Nanobody substitutions against a DHHA1 domain-containing protein

The target was a DHHA1 domain-containing protein from Mycoplasmatota, and the sequence used may represent a single domain of it.

Target sequence: MAYYDKVVPTDVVSMAADEILRTAGRKAAFVIAKMSDEKGYKLSARGIETNVQVIAEAVGGGGHFASAAARTKEPLKVFVENIRQAIIDKKEG

Starting nanobody (VHH) sequence: QVQLQESGGGLVQAGGSLRLSCVASGRGARINSMVWFRQAPGKERKFVAAIGPRTTEYAESVKGRFTISRDNAKNTVHLQMNSLKPEDTAVYYCHSNLPRFYGEYWGKGTQVTVSS

Here is the predicted structure of the unmutated complex.
Amino acid sequence: MAYYDKVVPTDVVSMAADEILRTAGRKAAFVIAKMSDEKGYKLSARGIETNVQVIAEAVGGGGHFASAAARTKEPLKVFVENIRQAIIDKKEG
Amino acid sequence: QVQLQESGGGLVQAGGSLRLSCVASGRGARINSMVWFRQAPGKERKFVAAIGPRTTEYAESVKGRFTISRDNAKNTVHLQMNSLKPEDTAVYYCHSNLPRFYGEYWGKGTQVTVSS
């Protein structure tokens, strides 16, 4: 999971998630970046044969099986913890 | 249908205390995290405090005076506000990204007025 606490365009967040997936042995990538002070943070999630949609939905987002997103105005630390908890819950369920 | 509702606002003298509550309601609604924002007249909405599964965060201006807590059995988050100052006067909003409910959820706000 990669974090950016600087404003970046949403296209950059998606491209970073895609690049993480190119790493050998990875099945999912989660990238969080700041959209603006007013718009908060965006999660971009990508998977290879891995359901990342369920992770995004757990934090109020959505999308498709292997490509999903979520947004929040929560602080970064809180958003990251919610995403980590969703990943843990998926493995245990 | 999912709703967030604040309560506990009011008029209080400087140095006093108030306890705000935010309740999530609706079948299947469960708070993982909650954020309090406040908005003074003519100002932007500003972060006050947040509570997550294992974390709490506070704006510097309220550290040591405000305490955020949760009651999971009642699906409620509280904001205990002590040593209130006139500059704390604002409408206080709760906000959450509720699990399995698409989008961002906000309460309608509760007015807090601190007189000098």
């Amino acid at each position: 999971m990669a974090y950016y606490d600087k404003v970046v365009p949403t296209d950059v967040v998606s491209m970073a998630a895609d690049e993480i997936l190119r790493t050998a042995g990875r099945k999912a990538a989660f990238v969080i970046a700041k959209m603006s002070d007013e718009k908060g943070y965006k999660l971009s999630a990508r998977g290879i044969e891995t359901n990342v949609q369920v992770i995004a939905e757990a934090v109020g987002g959505g999308g498709h099986f292997a490509s999903a997103a979520a947004r929040t105005k929560e602080p970064l630390k809180v958003f990251v913890e919610n995403i980590r908890q969703a990943i843990i819950d998926k493995k245990e369920g | 249908q999912v709703q967030l509702q604040e309560s506990g606002g009011g008029l209080v003298q400087a140095g006093g205390s108030l306890r705000l509550s935010c309740v999530a309601s609706g079948r299947g609604a469960r708070i993982n995290s909650m954020v309090w924002f406040r908005q003074a007249p003519g100002k932007e909405r500003k972060f006050v405090a947040a509570i997550g599964p294992r974390t709490t965060e506070y704006a510097e201006s309220v550290k040591g005076r405000f305490t955020i807590s949760r009651d999971n059995a009642k699906n409620t988050v509280h904001l205990q506000m002590n040593s209130l100052k006139p500059e704390d006067t604002a409408v206080y909003y709760c906000h959450s990204n509720l699990p399995r409910f698409y989008g961002e959820y906000w309460g309608k706000g509760t007015q807090v007025t601190v007189s000098s």

Both chains are numbered sequentially, without an antibody numbering scheme. The site on the target comprised helical residues Glu57 to Ala58 and Val59, a glycine loop from Gly60 to Gly62, strand residues Arg71 and Thr72, a loop from Lys73 to Pro75, and a helical face bearing Lys77, Val78, Glu81, Asn82 and Gln85. All structures and binding changes described here were computed from models of each variant's interface, and none was measured.

1. The first mutant, p.Val35Thr/p.Arg54Gly, changed a CDR1 valine that rested against target Glu74 and a CDR2 arginine that grazed target Glu81 and Gln85. Predicted binding was stronger than for the starting design, making this the current lead. Thr35 only brushed target Glu74 and Pro75, and Gly54 had no lasting contact, but binder Pro53, His95 and Glu104 gained packing against target Gln85, Lys73 and Thr72, respectively. The pair may have let neighbouring residues settle closer, although neither substitution was tested alone.

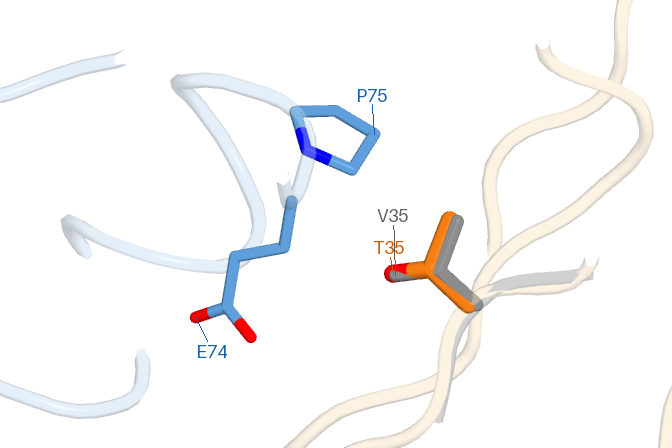
The p.Val35Thr substitution beside target Glu74 and Pro75, with the old side chain gray, the new one orange and target residues blue. Each close-up shows one of several predicted models, with close polar atoms joined by dashes; the text goes by what most predictions agree on, which may be fewer bonds.

2. In CDR3, p.Leu98Val/p.Tyr102Thr replaced a leucine lightly touching target Glu57 and Gly60 and a tyrosine lying on target Gly61. Computed binding went down, and the pair was dropped. Both new residues merely skimmed the glycine loop, and binder Glu104 lost its hydrogen bond to the backbone of target Lys73. Glycines leave backbone exposed, which a flat ring probably covers better than threonine, but the valine could also have been responsible.

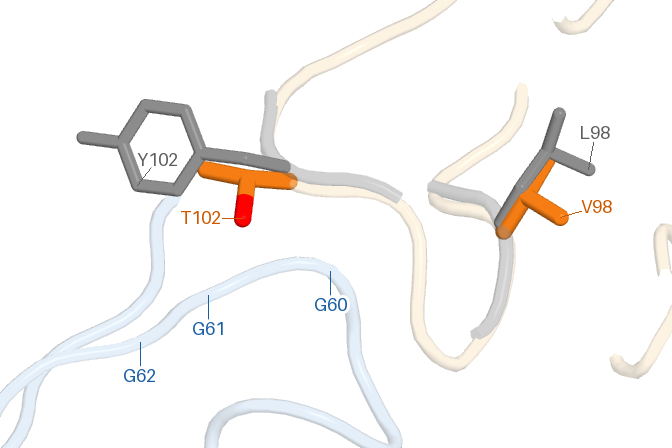
The p.Leu98Val/p.Tyr102Thr substitutions with target Gly60, Gly61 and Gly62.

3. The substitution p.Phe101His altered a CDR3 ring in marginal contact with target Gly60. Predicted binding was essentially unchanged, so the current lead kept phenylalanine. Histidine made the same glancing contact, suggesting that a more polar ring was tolerable in this background.

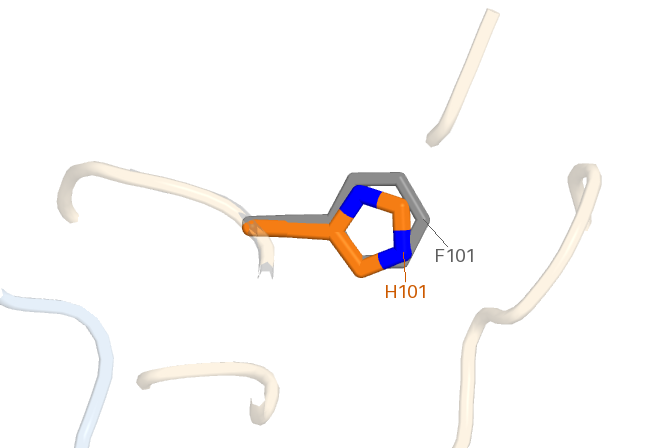
The p.Phe101His substitution, with no target residue near enough to draw.

4. Next, p.Ile51Phe/p.Arg100Ser changed a CDR2 isoleucine that brushed target Val78 and a CDR3 arginine joined to target Glu57 by a backbone-to-backbone hydrogen bond. Predicted affinity decreased, and neither was kept. Phe51 still only brushed Val78, while Ser100 lacked the backbone bond. Binder Asn97 and Tyr102 gained hydrogen bonds to the backbone of target Val59 and Gly60, but binder Glu104 lost its packing on target Thr72 and its bond to the Lys73 backbone. CDR3 may have shifted into a less favourable position.

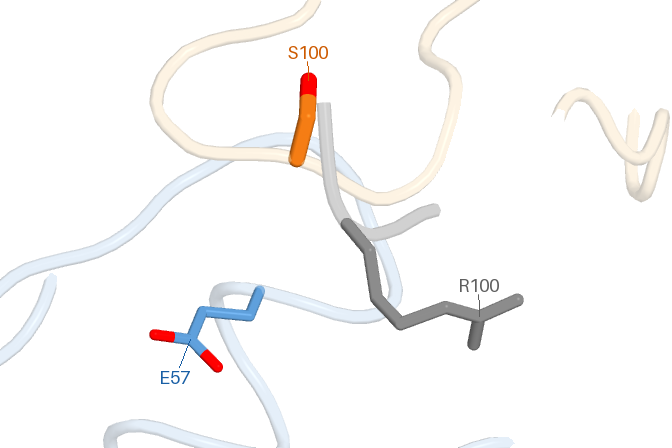
The p.Arg100Ser substitution next to target Glu57.

5. The mutant p.Glu57Asp/p.His95Ser/p.Gly103Ile involved the binder's own Glu57 in CDR2, which lay against target Lys77, and two CDR3 residues: His95, against target Lys73, and Gly103, whose backbone bonded to that of target Gly60. Computed binding fell sharply, and the current lead stood. The nanobody could not be placed reliably, leaving its contacts unknown. A branched side chain replacing glycine could have obstructed the close approach of the backbones, though either shortened side chain might also have contributed.

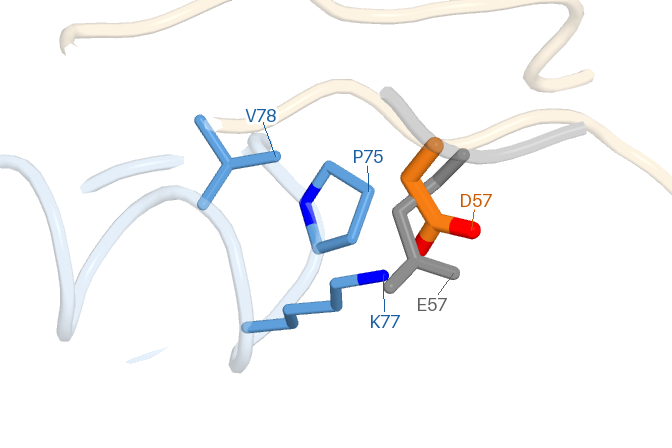
The binder's p.Glu57Asp substitution with target Pro75, Lys77 and Val78.

6. On its own, p.Leu98Val shortened the CDR3 leucine that skimmed target Glu57 and Gly60. This was predicted to weaken binding greatly, and leucine stayed. Val98 still grazed Gly60, and binder Asn97 gained a bond to the target Val59 backbone. However, binder His95 lost its packing on target Lys73, and Glu104 again lost its Thr72 packing and Lys73 backbone bond. Leucine therefore seemed to support the loop's shape. The contacts did not clearly explain why mutant 2 suffered less.

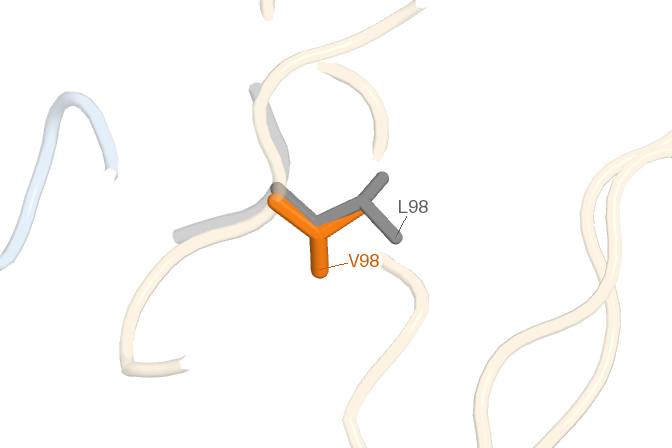
The p.Leu98Val substitution, with no target residue within drawing range.

7. With p.Ile51Val/p.Pro99Tyr, the changes fell on the CDR2 isoleucine at the edge of target Val78 and a CDR3 proline seated on target Ala58. Predicted binding was much weaker, and both were discarded. No dependable arrangement of the complex emerged. Exchanging a compact, backbone-constraining proline for a large aromatic was a plausible cause, although its effect was not separated from the valine's.

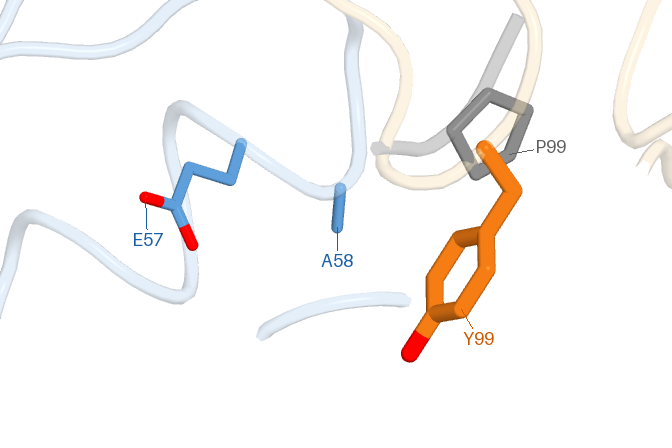
The p.Pro99Tyr substitution beside target Glu57 and Ala58.

8. In CDR1, p.Asn32Ser/p.Ser33Thr replaced an asparagine that grazed target Ala58 and Asn82 and a serine hydrogen-bonded to target Glu74 and Asn82. Predicted affinity dropped steeply, so the current lead was retained. The binding geometry was too uncertain to read. Threonine keeps a hydroxyl, but its extra methyl may have crowded the serine's two partners; a contribution from Ser32 could not be excluded.

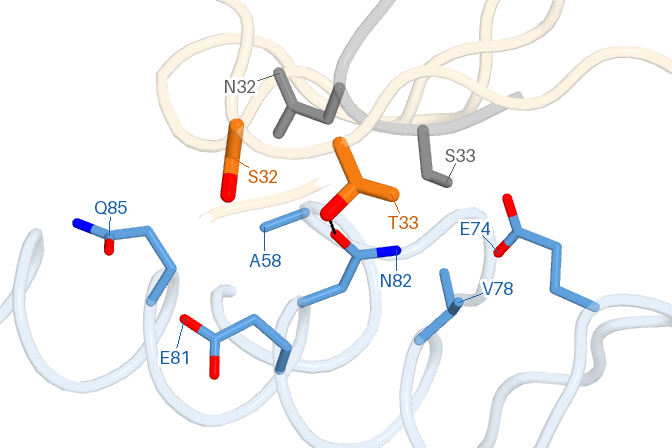
The p.Asn32Ser/p.Ser33Thr substitutions among target Ala58, Glu74, Val78, Glu81, Asn82 and Gln85.

9. The substitution p.Asn32Lys changed only the CDR1 asparagine bordering target Ala58 and Asn82. Computed binding went up, and this mutant became the current lead. Lys32 lightly touched target Asn82 and Asp89, while binder Pro53 lost its packing on target Glu81. Attraction between the long, positively charged side chain and Asp89 may have helped, although no salt bridge was modelled.

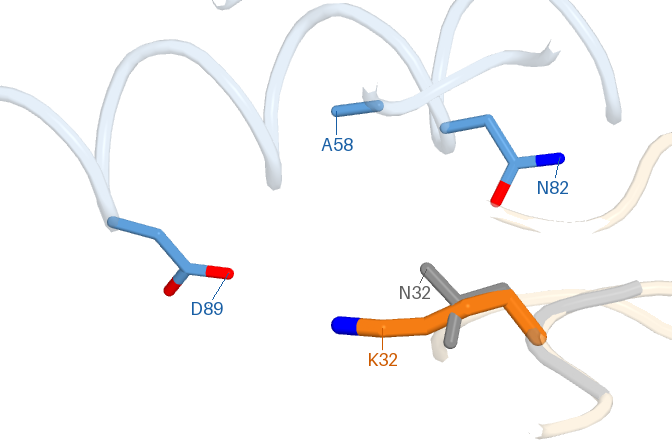
The p.Asn32Lys substitution with target Ala58, Asn82 and Asp89.

10. The mutant p.Thr55Ile/p.Phe101His/p.Tyr102Phe altered a CDR2 threonine resting on target Val78 and Glu81, plus the CDR3 rings that brushed target Gly60 and covered Gly61. Predicted binding was greatly reduced, and the combination was set aside. Ile55 additionally reached target Lys77, Phe102 spanned target Gly61 and Gly62, and binder Pro53 regained target Glu81. His101 made no persistent contact, however, and binder Glu104 lost its packing on target Thr72 and its Lys73 backbone bond. Disturbance of CDR3 may have outweighed the added packing.

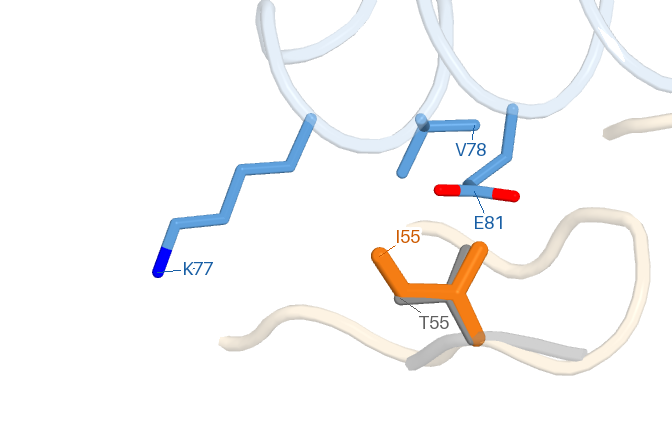
The p.Thr55Ile substitution against target Lys77, Val78 and Glu81.

11. The substitution p.Phe101Tyr added a hydroxyl to the CDR3 ring that skimmed target Gly60. A large decrease in predicted affinity followed, and phenylalanine remained. Tyrosine touched Gly60 just as lightly, so the contacts offered no explanation.

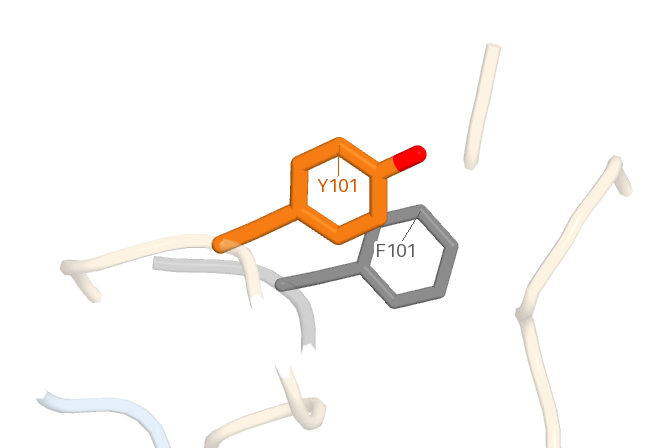
The p.Phe101Tyr substitution, with no target residue close enough to show.

12. Then p.Phe101His revisited that ring at the fringe of target Gly60, now in a binder carrying Lys32. Predicted binding was weaker, and the substitution was not adopted. Histidine preserved the faint Gly60 contact. The contrast with mutant 3 suggested a dependence on the rest of the binder that these contacts did not reveal.

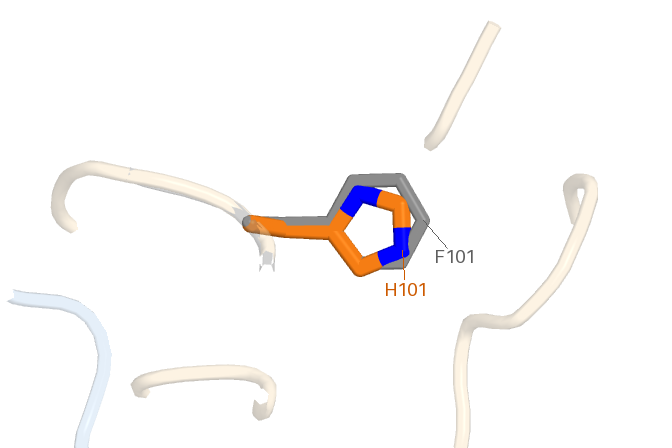
The p.Phe101His substitution, with no target residue near enough to appear.

13. The mutant p.Met34Ala/p.Thr55Ile/p.Tyr102Phe changed a CDR1 methionine without stable target contact, the threonine on target Val78 and Glu81, and the tyrosine on target Gly61. Predicted binding improved, and all three entered the current lead. Ile55 lay across target Lys77, Val78 and Glu81, Phe102 stayed on Gly61, and Ala34 remained disengaged. Binder Pro53 regained target Glu81, while binder Glu57 lost its packing on target Pro75. Isoleucine plausibly suited the valine and the aliphatic stems of its charged neighbours. Still, mutant 10 shared two of these substitutions, so the difference lay in adding Ala34, keeping Phe101, or both.

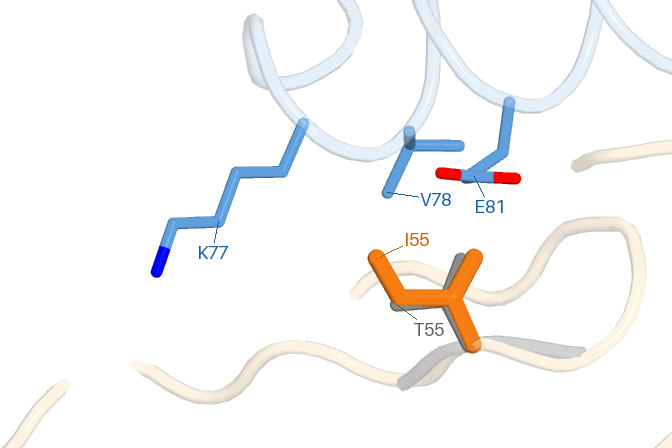
The p.Thr55Ile substitution alongside target Lys77, Val78 and Glu81.

14. In p.Pro99Ile, a branched hydrophobic residue replaced the CDR3 proline on target Ala58. Computed binding went down markedly, so proline was kept. The modelled complex was too uncertain for contacts to be assigned. Consistent with mutant 7, the position seemed to need proline's compactness or backbone constraint more than hydrophobic bulk.

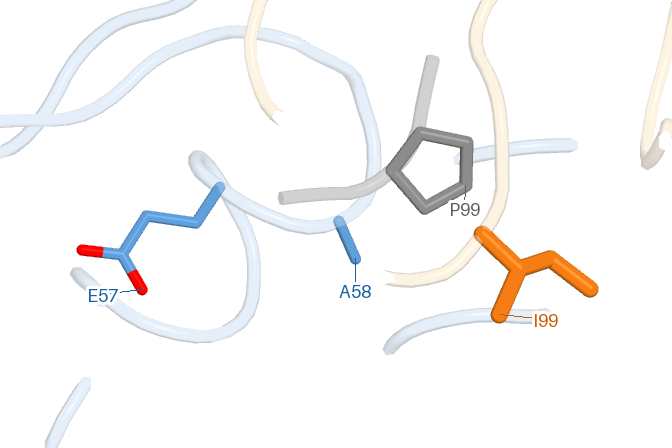
The p.Pro99Ile substitution near target Glu57 and Ala58.

15. The mutant p.Thr35Asn/p.Ala50Glu/p.Phe102Leu changed the threonine brushing target Glu74 and Pro75, a CDR2 alanine against Pro75, and the ring on target Gly61. It was predicted to weaken binding severely and was not carried forward. No trustworthy placement was obtained. Glutamate could have crowded Pro75 and repelled Glu74, though the three effects could not be separated.

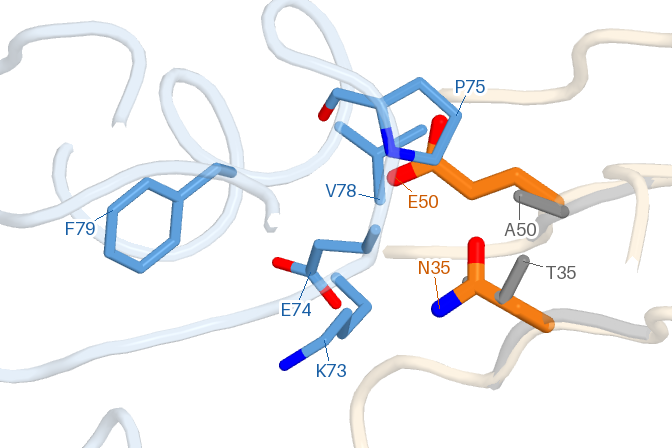
The p.Thr35Asn/p.Ala50Glu substitutions, laid onto the earlier design's pose, with target Lys73, Glu74, Pro75, Val78 and Phe79.

16. The substitution p.Arg100Tyr replaced the CDR3 arginine whose backbone bonded to that of target Glu57. Predicted affinity stayed about level, and arginine was retained. Tyr100 preserved the bond and added packing against target Glu57 and Ala58. Together with mutant 4, this suggested that backbone placement mattered more here than extra side-chain contact.

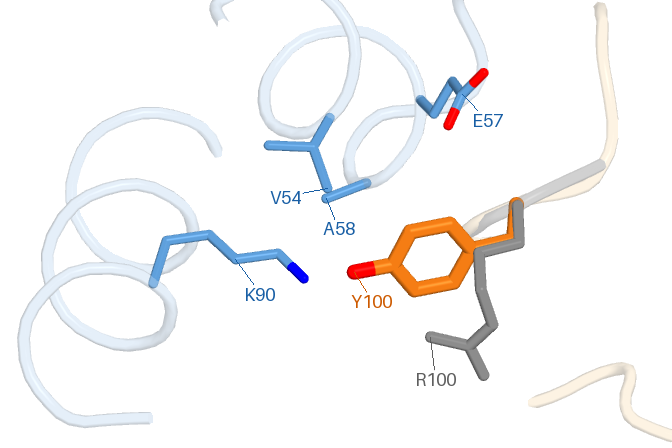
The p.Arg100Tyr substitution with target Val54, Glu57, Ala58 and Lys90.

The best design overall was mutant 13, carrying p.Asn32Lys/p.Met34Ala/p.Val35Thr/p.Arg54Gly/p.Thr55Ile/p.Tyr102Phe. Its predicted binding was far stronger than that of the starting nanobody, with moderate confidence in the modelled interface.

Final sequence: QVQLQESGGGLVQAGGSLRLSCVASGRGARIKSATWFRQAPGKERKFVAAIGPGITEYAESVKGRFTISRDNAKNTVHLQMNSLKPEDTAVYYCHSNLPRFFGEYWGKGTQVTVSS

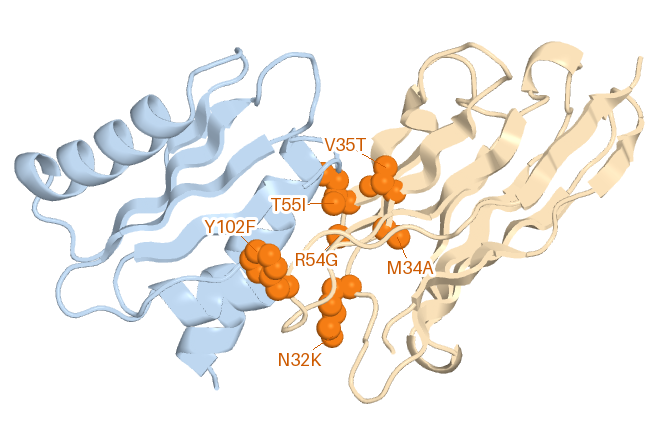
The whole final complex, with the target pale blue, the binder pale orange and side chains that differ from the start as orange spheres.

The predictions favoured a CDR3 shaped to hydrogen-bond with the target's backbone: binder Arg100 with target Glu57, Gly103 with Gly60, Asn97 with Arg71, and Glu104 with Lys73. That lysine also formed a salt bridge with Glu104 and lay against binder Phe37, His95 and Trp106. Binder Leu98, Pro99 and Phe101 were best left alone, perhaps because they maintained the loop, and every lead kept an aromatic residue at 102 over target Gly61.

Elsewhere, the favoured design had small residues at close approaches, with binder Ser33 bonding to target Glu74 and Asn82 and binder Ala50 joining Phe47 against target Pro75. Nonpolar Pro53 and Ile55 covered the target's helical face, and Lys32, the only substitution to improve predicted binding by itself, sat near target Asp89. The predictions argued against replacing binder Pro99, shortening Leu98 or making Phe101 more polar and, less certainly because the changes came in combinations, against adding bulk at binder positions 33, 50 and 103.